# Questions at a mixed surface: a nanobody against a Spongiibacter oxidase-family domain

The surface covered here belongs to a pyridoxine 5'-phosphate oxidase dimerisation C-terminal domain-containing protein from Spongiibacter, and the chain shown may be only one domain of it. The patch combines a helix, neighbouring strands and short loops. Greasy side chains sit beside charged ones, and some of the strand backbone is open to hydrogen bonding.

Target sequence: MYSILSRAKVKHLWSGRLGEESTMGHTARQKTGRTAMIAQHDKPLQALREHYQQAMTEGDAAAKTCTLATVENGELSLRTLVLRELAERGPVIFINDSSPKWRALMTGGHSELLLFWPSQMRQYRLRGAWQLLEEDEMRRHWQHKPDGSKWLDHYYAQCQPQSSELADEDDLAAGIDDLRRAHTADDIPFSPNARGLRLQVDWLEHWSASPDGLHRRYRYQRDRAGQWRHQCLVP

The binder is a nanobody, a single antibody domain that reaches its target mainly through three loops, CDR1 to CDR3.

Starting nanobody sequence: QVQLQESGGGLVQAGGSLRLSCAASGNIDDIQYSGWYRQAPGKEREFVAGIVEDVPFYADSVKGRFTISRDNAKNTVYLQMNSLKPEDTAVYYCAARLLSESSLYWGQGTQVTVSS

This is the structural model for those sequences.
């Protein structure tokens, strides 16, 4: 159901939308939408961050996660990850270095990060180079990580690697309980095996629903001079 | 940019050992990832071993037999290959990826031949 906007917004009003409408004000909305799209084309990463902030402000739970696609040995894998940050320097995820996806990203395999925000009916696909976070930045993110996730990182390091087989489904809870009992300090210590990665985005696609039914799809690629070029794509 | 030069290949009997070296020059402070790959005749180049911030990782086929290590003072990455098998016969390539780059830089390769 794409009833995110009120029926009054069915007048095809969209601060980034393009289209023709027979009601009063169509020309102004088209000009405003065209101006917003021109600004988006010049600075697509800034537009991405602004749409992200809107999703967070609107309480869109999907804004807290992302989907990562990786390829290893010709085999495609997808999974949902927590999106730890989406700021000026690019999106941040954490991956345990015991996982197959760590190997895929580090060895130069193809990857793509997908963001979808139902509150806006908006999708972003991102590609680029992955860069390891520095230790001080990893420790800062660790401070904000939920306790359950911190214990999982220690379980991966001390008990079983991520994605390995559990002989009994109760072994995970038991192993975490053992780790908790062996640890009596107030804080869960930093686990360096939980690696932070930042995507240096140089390619992205932006898809958005439009009230006029003509959905918009744009592709952006950064050239060697650092300028963004765009293409309008058939949706 | 980096330049990579492999050495240490050769002929060895099954069960033997070899140590490959990969010397790096150029923008070596920007290297984020170093690795070894191999290509047997008629096959695609495949991953063998890699190292990131002194944490090594390996392909399943070589785990326990091969060890990757790095000497930062010499800007050199090593592959110690033990318990060699005829199926390890290949041209071995050194690779590196620089900070904020998605493509690998490649060495010219060194032949390893394991006779039965």
């Amino acid at each position: 159901m794409y009833s995110i906007l009120s029926r009054a917004k069915v007048k095809h009003l969209w601060s980034g939308r393009l289209g023709e409408e027979s009601t009063m004000g169509h020309t102004a909305r088209q000009k405003t939408g065209r101006t917003a799209m021109i600004a988006q084309h010049d600075k697509p990463l800034q537009a991405l961050r602004e749409h992200y902030q809107q999703a967070m402000t609107e309480g869109d739970a999907a804004a807290k996660t992302c989907t990562l696609a990786t390829v290893e040995n010709g085999e495609l894998s997808l999974r949902t990850l927590v999106l730890r940050e989406l700021a000026e320097r690019g999106p941040v995820i954490f991956i345990n270095d015991s996982s197959p996806k760590w190997r895929a990203l580090m060895t130069g395999g193809h990857s793509e990060l997908l963001l979808f925000w139902p509150s806006q009916m908006r999708q972003y696909r991102l590609r680029g180079a992955w860069q390891l976070l520095e230790e001080d930045e990893m420790r800062r993110h660790w401070q904000h990580k939920p306790d359950g996730s911190k214990w999982l990182d220690h379980y991966y390091a001390q008990c079983q690697p991520q994605s390995s087989e559990l002989a009994d489904e109760d072994d995970l809870a038991a192993g975490i309980d053992d780790l908790r009992r062996a640890h009596t300090a107030d804080d869960i210590p930093f686990s360096p095996n939980a690696r932070g990665l930042r995507l240096q985005v140089d390619w992205l696609e932006h898809w958005s629903a439009s009230p006029d039914g003509l959905h918009r799809r744009y592709r952006y690629q950064r050239d060697r001079a650092g300028q963004w070029r765009h293409q309008c794509l058939v949706p | 940019q980096v330049q990579l030069q492999e050495s240490g290949g050769g002929l060895v009997q099954a069960g033997g050992s070899l140590r490959l070296s990969c010397a790096a020059s150029g923008n070596i402070d920007d290297i984020q990832y170093s690795g070894w790959y191999r290509q047997a005749p008629g096959k695609e180049r495949e991953f063998v071993a890699g190292i990131v911030e002194d944490v090594p990782f390996y392909a399943d086929s070589v785990k326990g037999r091969f060890t990757i290590s790095r000497d930062n003072a010499k800007n050199t990455v090593y592959l110690q290959m033990n318990s060699l098998k005829p199926e390890d016969t290949a041209v071995y390539y050194c690779a590196a990826r620089l900070l904020s780059e998605s493509s690998l830089y490649w060495g010219q390769g060194t032949q390893v031949t394991v006779s039965s």

Numbering simply runs along each chain, so it differs from standard antibody schemes. On the target, the helix supplies W102, R103, L105, M106 and T107. The strands supply G128 to L132, R195 and Q200, and the loops D97, G108, L133 and E134.

Structures and outcomes alike are computed, taken from a model's own scoring of the interface, and nothing here has been measured. Each mutant is compared with the reference, the best design so far, and replaces it only if predicted to be better. The model does not place the starting nanobody with confidence, so its contacts cannot be described.

## CDR3, facing the strands and the helix end

Q: S100 is a small polar residue in the binder's CDR3. What does S100→P do?

A: This change is predicted to be harmful, and the reference stays. Neither version is placed confidently, so contacts cannot explain the result. Proline stiffens a backbone, which may suit this loop poorly.

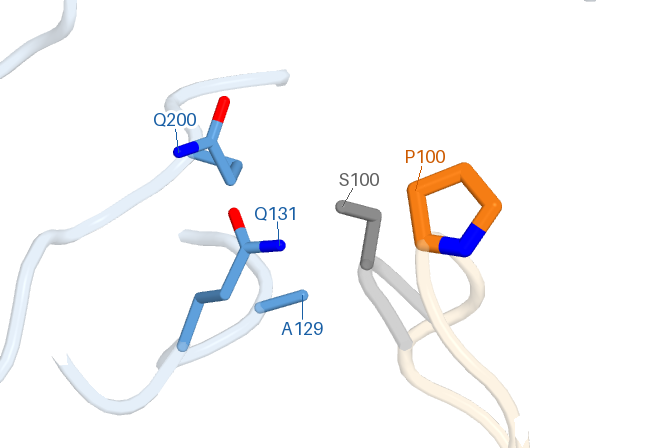
Close-up of S100→P, with the old side chain in gray, the new one in orange and the target's A129, Q131 and Q200 in blue. The close-ups each come from a single predicted structure, whose polar contacts are dashed; the text follows the consensus of the predictions, so the two can differ.

Q: What if three CDR3 residues change together: R97→D, L99→I and S100→I?

A: The combination is expected to hurt, so the reference is kept. R97→D swaps a positive charge for a negative one, while the other two changes bring in branched, greasy side chains. With no reliable placement before or after, the harm cannot be assigned to any one of them.

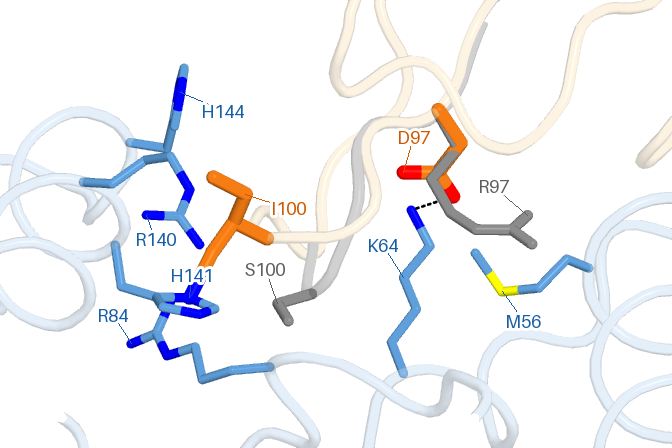
Close-up of R97→D and S100→I, with the earlier binder laid onto the mutant's pose and the target's M56, K64, R84, R140, H141 and H144 drawn.

Q: L104 is a greasy residue near the end of CDR3. What follows from L104→R?

A: It is predicted to be harmless, neither a clear gain nor a loss, and the reference stands. The new arginine side chain does form a hydrogen bond to the backbone of the target's T107. That single bond seems too little to move the prediction.

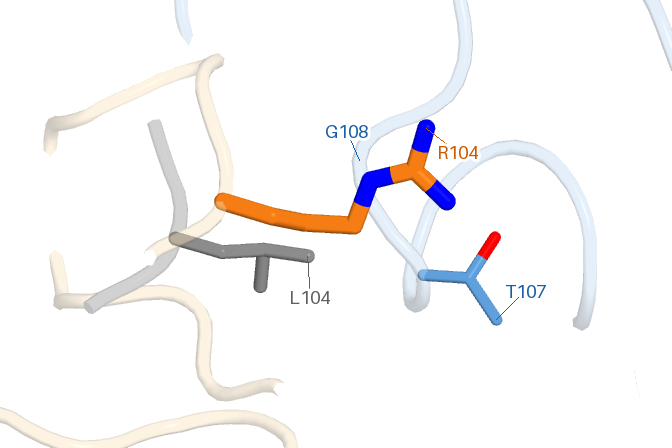
Close-up of L104→R beside the target's T107 and G108.

Q: R97 sits at the start of CDR3. What does R97→Q do, keeping a polar side chain but removing the charge?

A: This mutant is predicted to be worse than the reference, which carries on unchanged. No dependable contacts are available on either side of the comparison. The lost positive charge is a plausible reason, but only an inference.

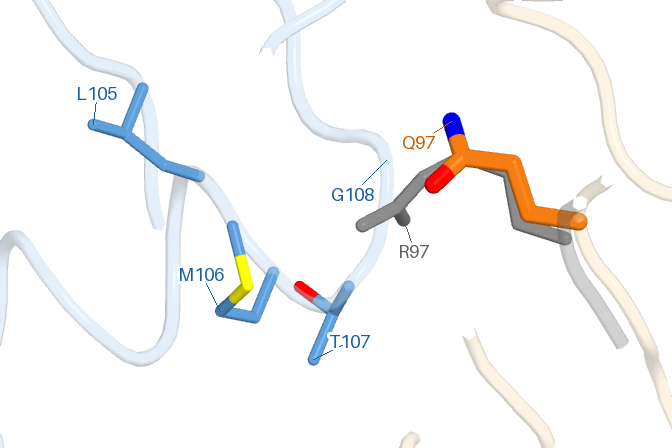
Close-up of R97→Q near the target's L105, M106, T107 and G108.

Q: S102 lies further along CDR3. What happens with S102→G, which leaves no side chain beyond a hydrogen?

A: The change is expected to hurt, and the reference remains. The uncertain placement hides the cause. Glycine gives up whatever the serine side chain might offer the target, which may be part of it.

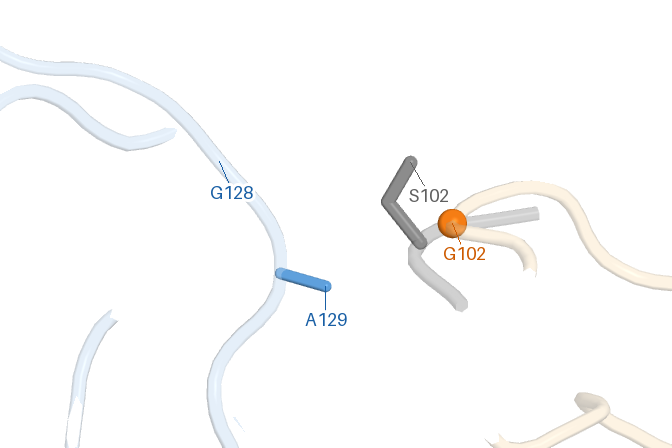
Close-up of S102→G near the target's G128 and A129.

Q: Back at position 100, what does S100→M do, trading a small polar side chain for a long greasy one?

A: Little changes: the mutant is predicted to be harmless, and it does not displace the reference. The contacts are unresolved both before and after, so they offer no explanation.

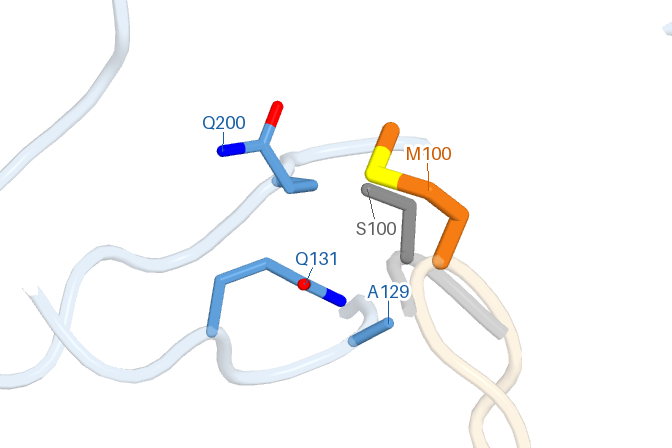
Close-up of S100→M with the target's A129, Q131 and Q200.

Q: And S100→N, which stays polar but is larger than serine?

A: This too is predicted to be about neutral, so the reference is retained. The asparagine only grazes the target's A129, Q131 and Q200. Such light contact would be expected to add little.

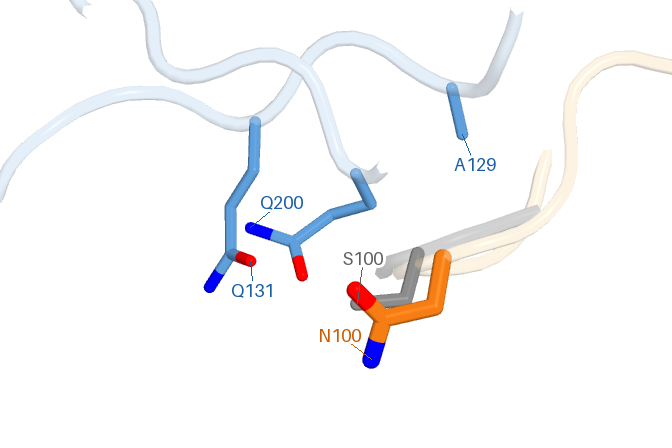
Close-up of S100→N with the target's A129, Q131 and Q200.

Q: What does L104→Q do, placing an uncharged polar side chain where leucine was?

A: The prediction hardly moves, and the reference holds its place. No trustworthy contact appears for either residue. Since arginine was also neutral here, leucine's greasy character does not seem essential at this position.

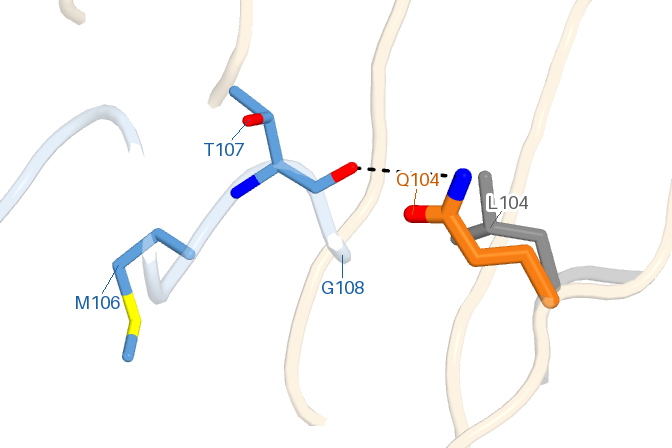
Close-up of L104→Q near the target's M106, T107 and G108.

## CDR2, between the helix and the E134 loop

Q: E53 is a negatively charged residue in the binder's CDR2. What does E53→R do, reversing that charge?

A: It is predicted to be helpful, and the mutant becomes the new reference. The old glutamate had no reliable contacts to describe. The arginine side chain hydrogen-bonds to the backbone of the target's L132 and L133, lies against L132 and forms a salt bridge with E134. Opposite charges attract, so arginine probably suits the neighbourhood of E134 better than glutamate.

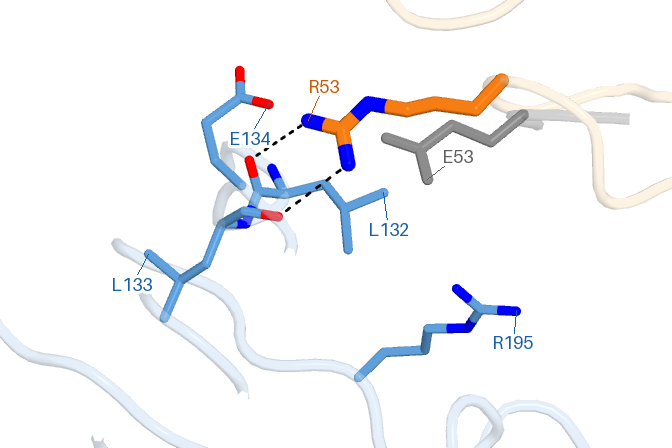
Close-up of E53→R with the target's L132, L133, E134 and R195.

Q: Next door in CDR2, V52 rests against the target's W102 and M106. What does V52→R do to the reference that now carries R53?

A: This change is predicted to be very harmful, and the reference is kept. The confident placement disappears along with valine's contacts. A charged side chain is probably a poor replacement for a greasy one facing W102 and M106.

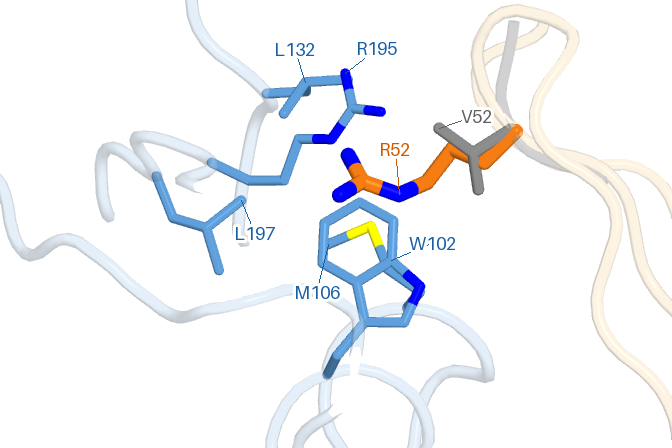
Close-up of V52→R, with the mutant laid onto the earlier design's pose and the target's W102, M106, L132, R195 and L197 drawn.

## CDR3 again, at A129 and the backbone of M106 and W130

Q: In the current reference, S102 of the binder sits against the target's A129. What does S102→P do?

A: A large loss is predicted, so the reference does not change. The mutant has no confident placement, and the contact with A129 can no longer be relied on. Proline's rigidity may keep the loop from taking the shape it needs.

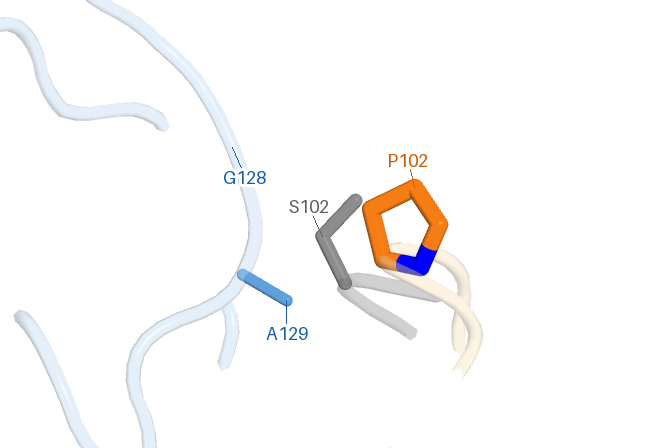
Close-up of S102→P near the target's G128 and A129.

Q: The binder's R97 now has visible partners: its side chain hydrogen-bonds to the backbone of the target's M106 and W130. What does R97→F do?

A: The mutant is expected to be far worse, and the reference stays. Phenylalanine is large, but its side chain cannot form hydrogen bonds like these. Their loss is a likely reason, and the binder's placement becomes uncertain as well.

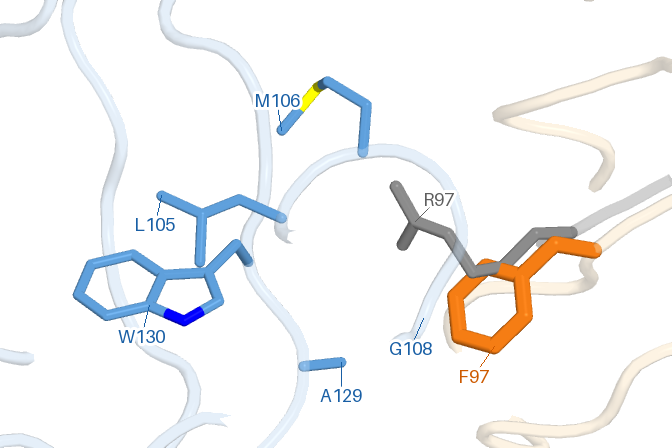
Close-up of R97→F near the target's L105, M106, G108, A129 and W130.

## CDR2 beside W102 and R195

Q: V55, in the binder's CDR2, makes only slight contact with the target's D97 and R195. What does V55→I do, adding a single carbon?

A: It is predicted to be a large improvement, and the mutant takes over as the reference. The isoleucine lies firmly against the target's W102 and R195. Elsewhere, the binder's framework residue F47 loses its contact with the target's T107, so the gain comes despite a cost. The extra greasy surface against W102 is a reasonable explanation.

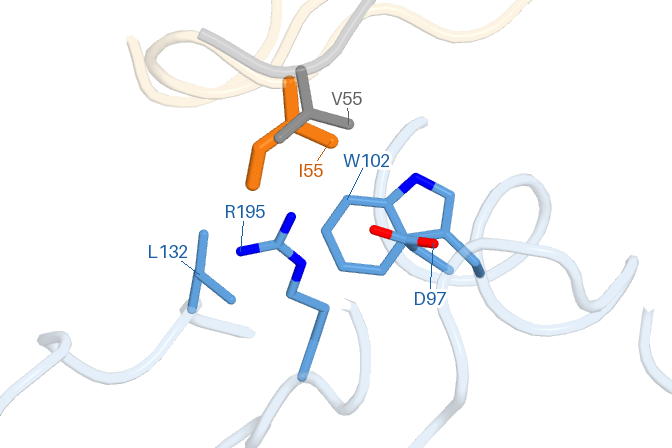
Close-up of V55→I with the target's D97, W102, L132 and R195.

## Both loops, at Q131, G128 and A129

Q: What happens when D54→T in CDR2 is combined with L99→I and S102→T in CDR3?

A: Together they are expected to help, and this mutant becomes the reference. Position 54 has no steady target contact before or after. At 99, the binder's backbone keeps its hydrogen bond to the target's Q131, and the isoleucine side chain now also rests against Q131. At 102, serine's light touch on G108, G128 and A129 becomes closer threonine contact with G128 and A129. The fuller CDR3 contacts may contribute, but no mutant separates the three changes.

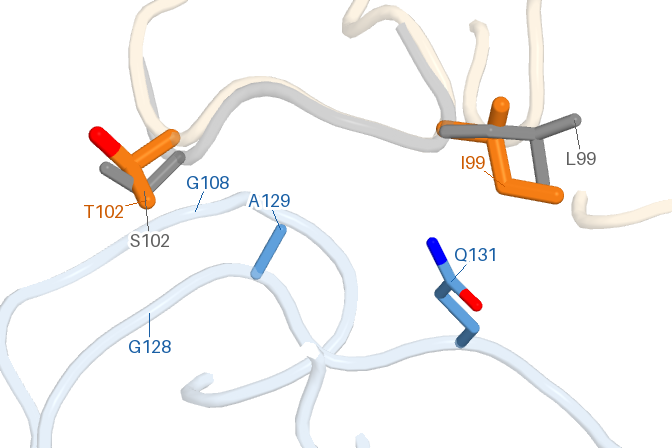
Close-up of L99→I and S102→T with the target's G108, G128, A129 and Q131.

## The Q200 side of CDR3

Q: S100 of the reference hydrogen-bonds to the target's Q200. What does S100→T do?

A: The change is predicted to be harmless, with no real difference, so the reference keeps its serine. Threonine lies against Q200 but is not seen hydrogen-bonding to it. One contact appears to make up for the other.

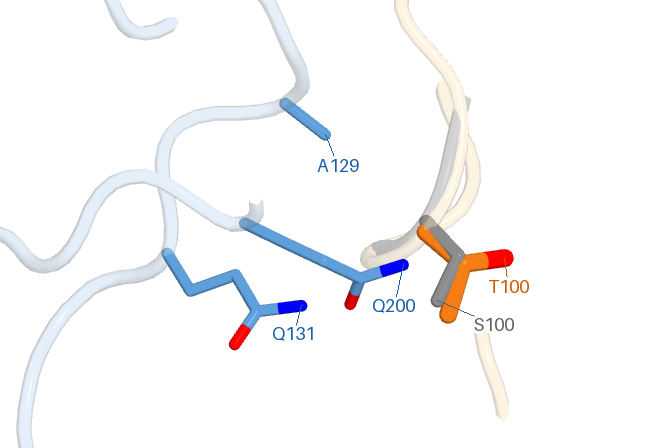
Close-up of S100→T with the target's A129, Q131 and Q200.

## The whole interface

The overall best is the reference with R53, T54, I55, I99 and T102. It is predicted to be far better than the starting nanobody, and its placement is now confident.

Final nanobody sequence: QVQLQESGGGLVQAGGSLRLSCAASGNIDDIQYSGWYRQAPGKEREFVAGIVRTIPFYADSVKGRFTISRDNAKNTVYLQMNSLKPEDTAVYYCAARLISETSLYWGQGTQVTVSS

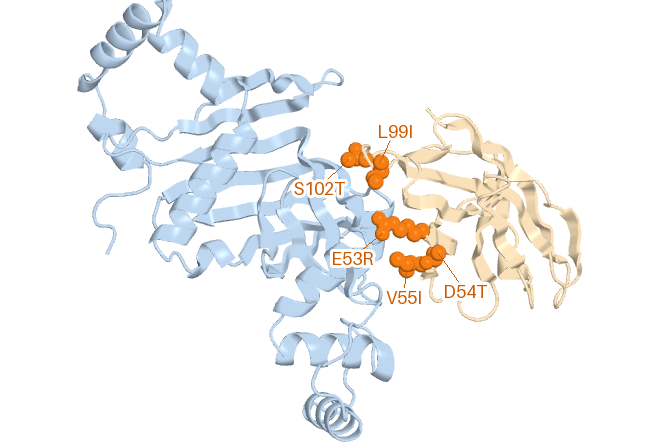
The whole final complex, with the target in pale blue, the binder in pale orange and the side chains that differ from the start as orange spheres.

What does this target want from a binder? Along the helix, the predictions favor greasy CDR2 side chains: V52 against W102, M106 and L132, and I55 against W102 and R195. A charge at 52 is best avoided. Beside E134, they favor a positive side chain at 53, where arginine also reaches the backbone of L132 and L133.

In CDR3, they favor keeping R97, whose side chain bonds to the backbone of M106 and W130; glutamine and phenylalanine both do worse there. At 102, a small side chain that meets G128 and A129 looks suitable, while glycine and proline are best avoided. Threonine at 102 and isoleucine at 99 look promising, but they were predicted to help only as part of a combined change.

Position 100 tolerates several side chains but not proline, and 104 accepts leucine, arginine or glutamine with little difference. The final model also shows the binder's Q32, Y33, F47, F57 and Y58 touching the target. None of these was varied, so their importance remains open.